Client: How does a small helical binder grip a site where exposed aromatic rings lie among charged side chains and polar loops? It has to cover the greasy patches while replacing the hydrogen bonds that polar groups make with water.

The target is the damage-inducible protein DinB from Sphingobacteriaceae: MQQILLQQYRLVLSARSALFDYCKTLKPEDSLKPLPAFNNESILSQLIHVANCYLFWLSKTAMQQLRPFFNNEEHQDIPSVIQVFDKVDIMMHEFLHYFSGSLEQQRLITRPDGRQLTRSPFEIFTHVITHEFHHKGQVVSMSRQLGYTPVDTDVVRE

The starting design is a 66-residue minibinder: SRKEEILKEMLEYVPKVLKALDKRIKETKDAEVLKHLKFHKENFIADAEQALKNNEAGMFLGVYQG

Backbone model:
């Protein structure tokens, strides 16, 4: 199972790379602009939120690690966000290795706020990658509201 | 303001979580479970302190409640 999830994550990385290449074409001030229609989030703050959700579920919750969140104020351009996601990629590989051999095994997990869930590492993996794609769609929509025409960022694309 | 409303929400949420965690810690006899509960409390406090220091209550609530 680890190898198929690694292949699936490589497809996620391909779509993320397309999104990041597109985001590099935006005016820097537009990527930082809070949009009222998106709860005053910016494109950059949405991307940092995605990275923090990977960190929250993979590191803080599943692997029970003490890691600080990424701060929006420290990541105010796309190259800096890309560096954050390089760290997320290391976390994902660590997570898949940590649970290799038990990826489908349901287990009691406890969040840092004490809430408990019965979930497998496979379900946590699915949660974080689909959460990323939810916010990828929002980033694309935010760029349209700012007047840009997005490129194709789907997993299956030409 | 919207930032003040979000901060108020965080300041209501954090003590409720800490109170619930402290109750579970007091009620737990199993040494391994107790160790995990104390770790979770430490992690949660660190996250809350970081968010307050950086004026990022929105990020904190967005991750914990989203």
């Amino acid at each position: 199972m680890q190898q198929i999830l690694l292949q699936q994550y490589r497809l996620v990385l391909s779509a993320r790379s397309a999104l990041f290449d597109y985001c590099k074409t935006l005016k820097p001030e537009d990527s930082l602009k809070p949009l009222p229609a998106f709860n005053n989030e910016s494109i950059l703050s949405q991307l940092i939120h995605v990275a923090n959700c990977y960190l929250f579920w993979l590191s803080k919750t599943a692997m029970q690690q003490l890691r600080p969140f990424f701060n929006n104020e420290e990541h105010q351009d796309i190259p800096s966000v890309i560096q954050v996601f390089d760290k997320v990629d290391i976390m994902m590989h660590e997570f898949l290795h940590y649970f290799s051999g038990s990826l489908e095994q349901q287990r009691l997990i406890t969040r840092p706020d004490g809430r408990q869930l019965t979930r497998s590492p496979f379900e946590i993996f699915t949660h974080v990658i689909t959460h990323e794609f939810h916010h990828k769609g929002q980033v694309v929509s935010m760029s349209r509201q700012l007047g840009y025409t997005p490129v194709d960022t789907d997993v299956v694309r030409e | 303001s919207r930032k003040e409303e979000i901060l108020k929400e965080m300041l209501e949420y954090v003590p409720k979580v800490l109170k619930a965690l402290d109750k579970r810690i007091k009620e737990t006899k199993d040494a391994e479970v107790l160790k995990h509960l104390k770790f979770h409390k430490e992690n949660f406090i660190a996250d809350a302190e970081q968010a307050l220091k950086n004026n990022e209550a929105g990020m904190f609530l967005g991750v914990y409640q989203g």

Consultant: Binder helix 1 lies beside the target loop around D113, helix 2 runs past target K60, L66 and P112, and helix 3 covers target F56 and F69. All structures and binding outcomes here are computed, and none has been tested experimentally.

Client: The opening round is F44A, in binder helix 2. What happens?

Consultant: It scores far below the starting design, which remains the running best. The phenylalanine rests against target P112 and D113, whereas the alanine variant cannot be placed reliably on the target. Removing so much hydrophobic bulk may leave a destabilizing cavity.

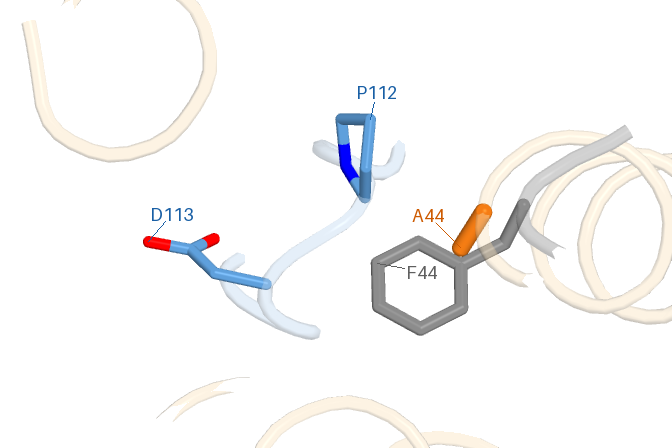
F44A is shown with the old side chain gray, the new one orange, and target P112 and D113 blue. These views use one predicted model apiece and draw its polar contacts as dashes; the text follows the consensus of the predictions, so the two can differ.

Client: What about H36Q, in the same helix?

Consultant: It is predicted to improve binding and becomes the running best. Histidine and glutamine both only graze target Q64, so the contacts don't explain the gain. A flexible amide may suit these polar surroundings better than a ring.

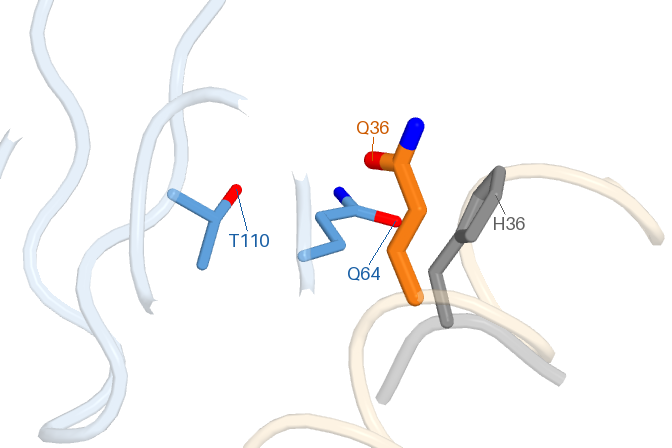
H36Q is shown with target Q64 and T110.

Client: And R2A, in helix 1?

Consultant: It scores about level with the running best and isn't kept. Arginine hydrogen-bonds to target N39, while alanine makes no lasting contact, suggesting that this bond contributes little.

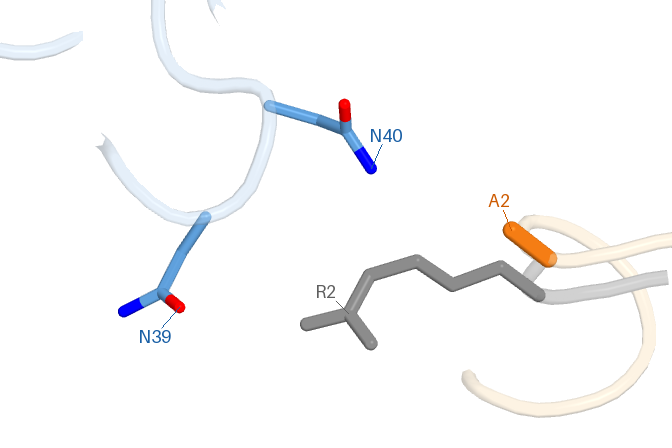
R2A appears with target N39 and N40.

Client: How does Q36V fare?

Consultant: It gives a poorer predicted binder, so glutamine stays. Valine brushes target Q64 just as glutamine does, leaving no explanation in the contacts. Possibly its branched side chain, which cannot hydrogen-bond, is less suited to this helical position.

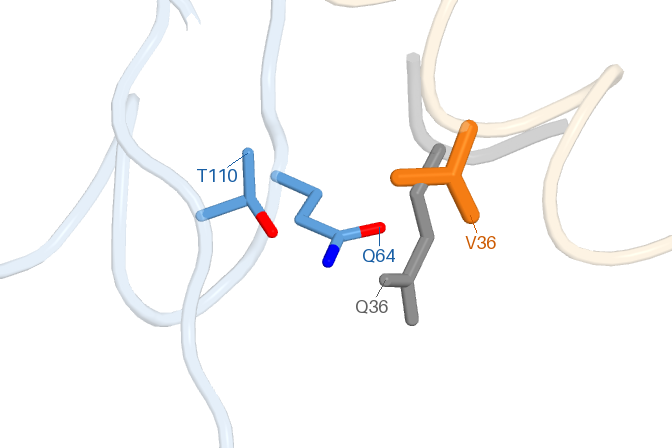
Q36V is drawn with target Q64 and T110.

Client: What does G62R do in helix 3?

Consultant: It scores above the running best and is carried forward alongside H36Q. Glycine scarcely reaches target H49. Arginine lies against target H49 and E41, forms a salt bridge with E41 and hydrogen-bonds to Q46. A long, positive side chain reaching that acidic partner plausibly outweighs the lost hydrogen bond between binder N54 and target N71.

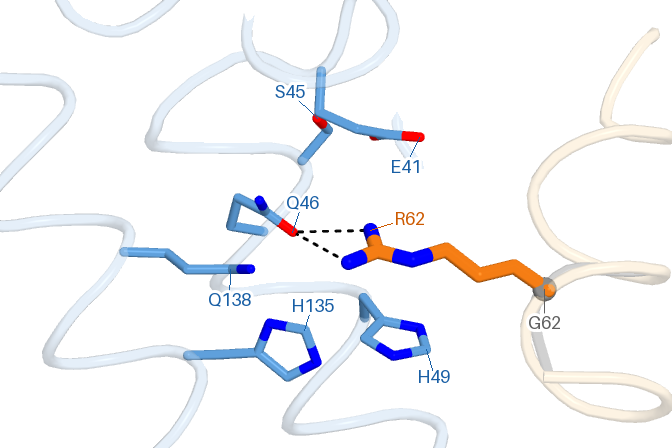
G62R is shown with target residues including E41, Q46 and H49.

Client: What about D47E, in helix 2?

Consultant: It is predicted to impair binding greatly, and aspartate stays. Aspartate nestles against target K60 and F69 and forms a salt bridge with K60. Glutamate keeps the bridge but loses the packing, and binder N43 loses its hydrogen bond to that lysine. Since the charge is unchanged, the extra methylene probably upsets a close fit.

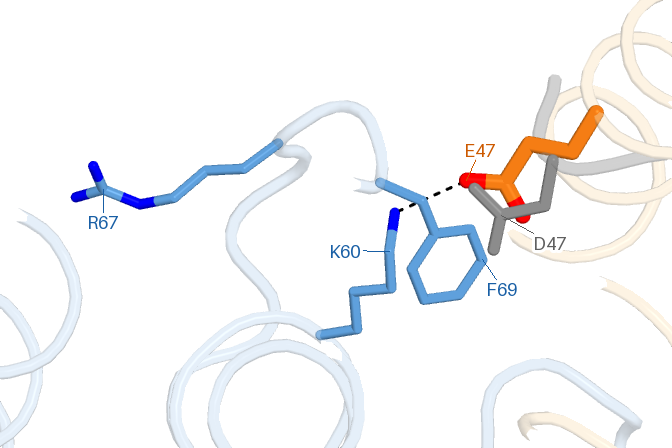
D47E appears with target K60, R67 and F69.

Client: And R62L?

Consultant: That variant is a much poorer predicted binder and is dropped. Leucine still leans on target H49, but offers neither the salt bridge to E41 nor the hydrogen bond to Q46. Hydrophobic contact apparently cannot replace those polar interactions.

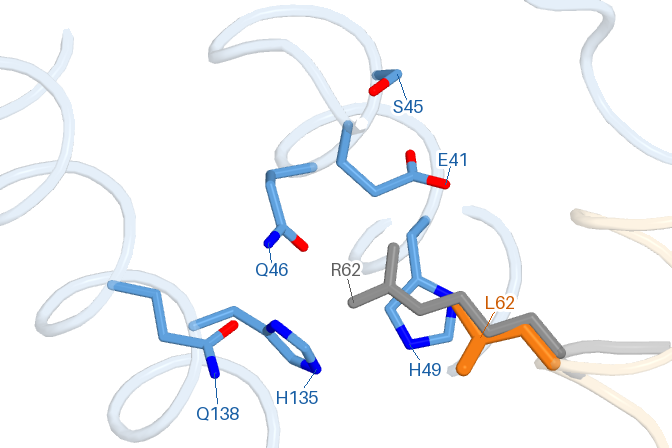
R62L is drawn with target residues including E41, Q46 and H49.

Client: How does the round with F44L go?

Consultant: Predicted binding is essentially unchanged, and phenylalanine stays. Leucine gives up the ring's contacts with target P112 and D113 and finds no steady replacement, although binder Q36 gains a hydrogen bond to target T110. Given the alanine result, hydrophobic bulk here may matter more for supporting the binder's own helices than for touching the target.

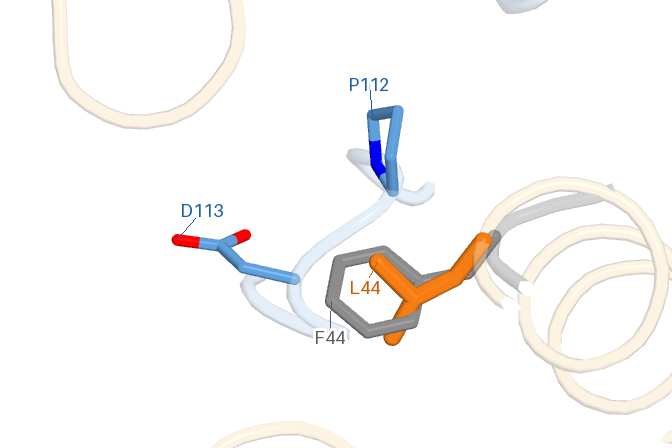
F44L is shown with target P112 and D113.

Client: What happens with F39W, also in helix 2?

Consultant: It scores below the running best and is set aside. Either ring lies along target Q64, Q65 and L66. With tryptophan, however, binder H40 loses contact with target Q64, and binder N43 loses its hydrogen bond to the target Q65 backbone. The larger ring may displace its neighbors.

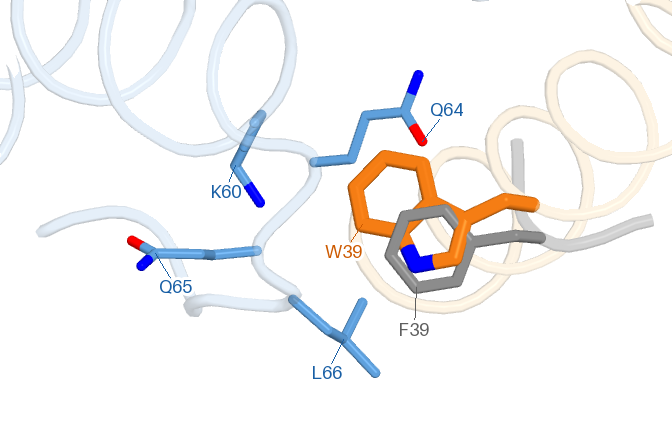
F39W appears with target K60, Q64, Q65 and L66.

Client: What about R62S?

Consultant: It scores far below the running best, so arginine remains. Serine hydrogen-bonds to target H49 but loses arginine's links to target E41 and Q46. Polarity alone seems insufficient without length and positive charge.

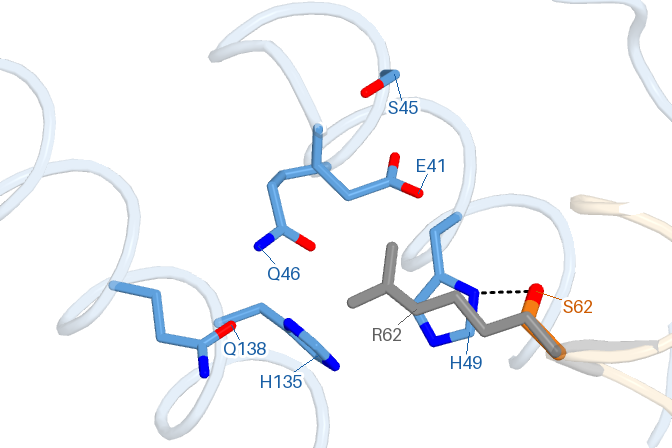
R62S is drawn with target residues including E41, Q46 and H49.

Client: And N43W, in helix 2?

Consultant: It is predicted to impair binding severely and isn't kept. Asparagine hydrogen-bonds to target K60 and the Q65 backbone while touching L66 and P112. Tryptophan presses against target K60, Q65 and L66 without those bonds, and binder F39, D47 and Q50 each lose some packing. That pattern suggests crowding along the helix.

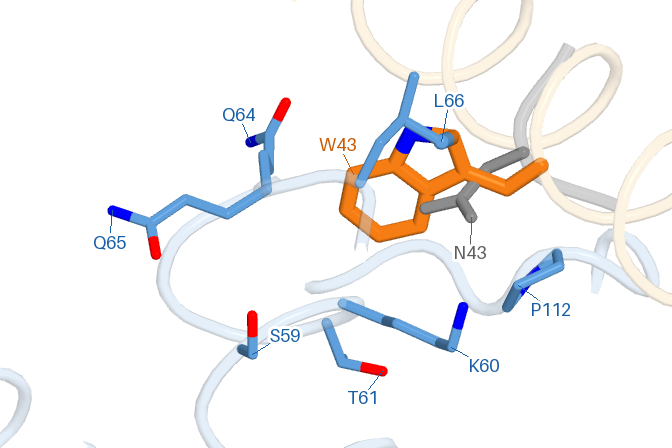
N43W is shown with target residues including K60, Q65, L66 and P112.

Client: What does F44N do?

Consultant: It yields a far poorer predicted binder, so phenylalanine is retained. Asparagine only skims target P112 and D113, where the ring sits snugly. Leucine also loses that packing yet is tolerated, so the likelier problem is a small, polar residue where the binder needs hydrophobic bulk.

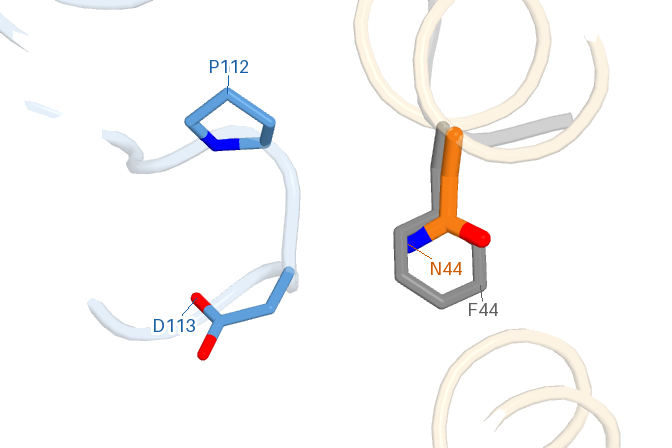
F44N appears with target P112 and D113.

Client: How about N43S?

Consultant: It scores roughly the same as the running best, which keeps asparagine. Serine loses the hydrogen bonds to target K60 and Q65 and makes only glancing contact with K60 and L66. Meanwhile, binder Q36 gains hydrogen bonds to target T110, which may compensate. The position appears to accept shrinking more readily than added bulk.

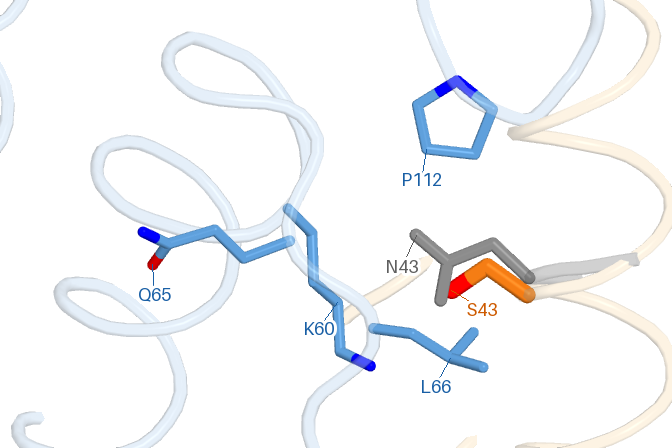
N43S is drawn with target K60, Q65, L66 and P112.

Client: What comes of H40A, in helix 2?

Consultant: It gives a better predicted binder and joins H36Q and G62R in the running best. Histidine contacts target Q64, T110 and P112, while alanine keeps only P112. Elsewhere, binder Q36 settles against target Q64, binder L21 against target G114, and binder R2 against target N40, though binder Y13 loses its hydrogen bond to target D113. Removing the ring may let the surrounding surfaces fit more closely.

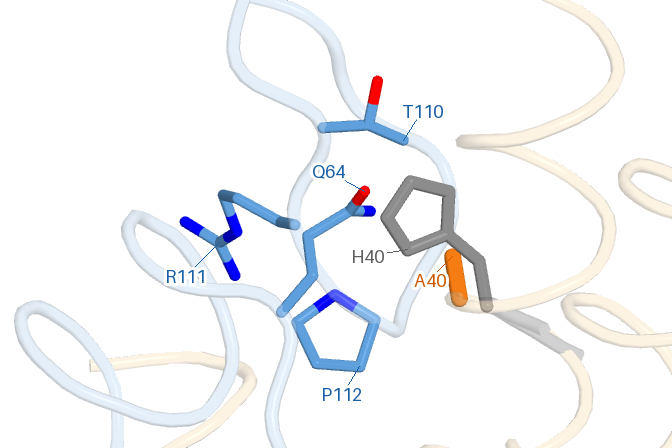
H40A is shown with target Q64, T110, R111 and P112.

Client: And the neighboring edit, K41W?

Consultant: It scores far below the running best and is discarded. Lysine makes only faint contact with target P112, and with tryptophan no dependable bound arrangement emerges. There are thus no new contacts to interpret, though a bulky ring might obstruct that loop.

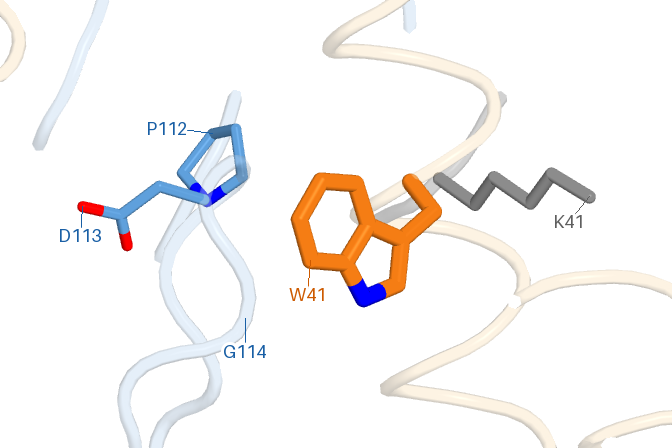
K41W appears with target P112, D113 and G114.

Client: What about Q50W, farther along helix 2?

Consultant: It is predicted to leave binding about the same, so glutamine stays. Glutamine touches target P68 and F69 and hydrogen-bonds to the F69 backbone and N71. Tryptophan instead spreads over target F69, F70 and N71, perhaps trading hydrogen bonds for packing of similar value.

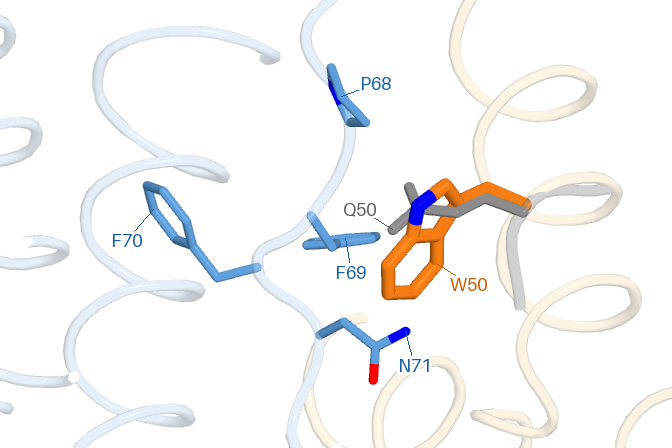
Q50W is drawn with target P68, F69, F70 and N71.

Client: Which design is best overall?

Consultant: The one carrying H36Q, H40A and G62R. It scores far above the start, and its interface is predicted with confidence.

Its sequence is: SRKEEILKEMLEYVPKVLKALDKRIKETKDAEVLKQLKFAKENFIADAEQALKNNEAGMFLRVYQG

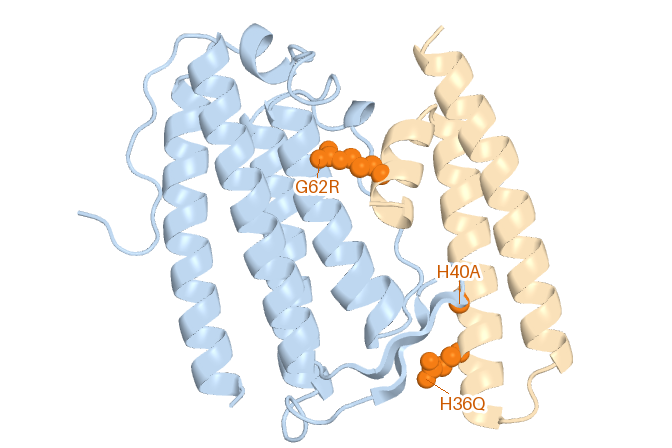
The final complex shows the target in pale blue and the binder in pale orange, with side chains that differ from the start as orange spheres.

Client: So what does this target want from a binder?

Consultant: The predictions favor two charge pairings: a long arginine at binder position 62 reaching target E41, and a short aspartate at 47 meeting target K60. Along binder helix 2, they favor a small alanine at 40, phenylalanine at 39, and phenylalanine or leucine at 44. Glutamine is preferred at 36, where in the final model it hydrogen-bonds to target T110 and the L108 backbone. Binder position 43 accepts asparagine or serine, and 50 accepts glutamine or tryptophan. Binder M59, V63 and Y64 cover the target's aromatic patch at F56 and F69, although no edit tests their importance.

In the binder, the predictions argue against tryptophan at 39, 41 or 43, valine at 36, alanine or asparagine at 44, glutamate at 47, and leucine or serine at 62. Overall, they favor well-placed charges and an uncrowded helix 2 that keeps its hydrophobic support.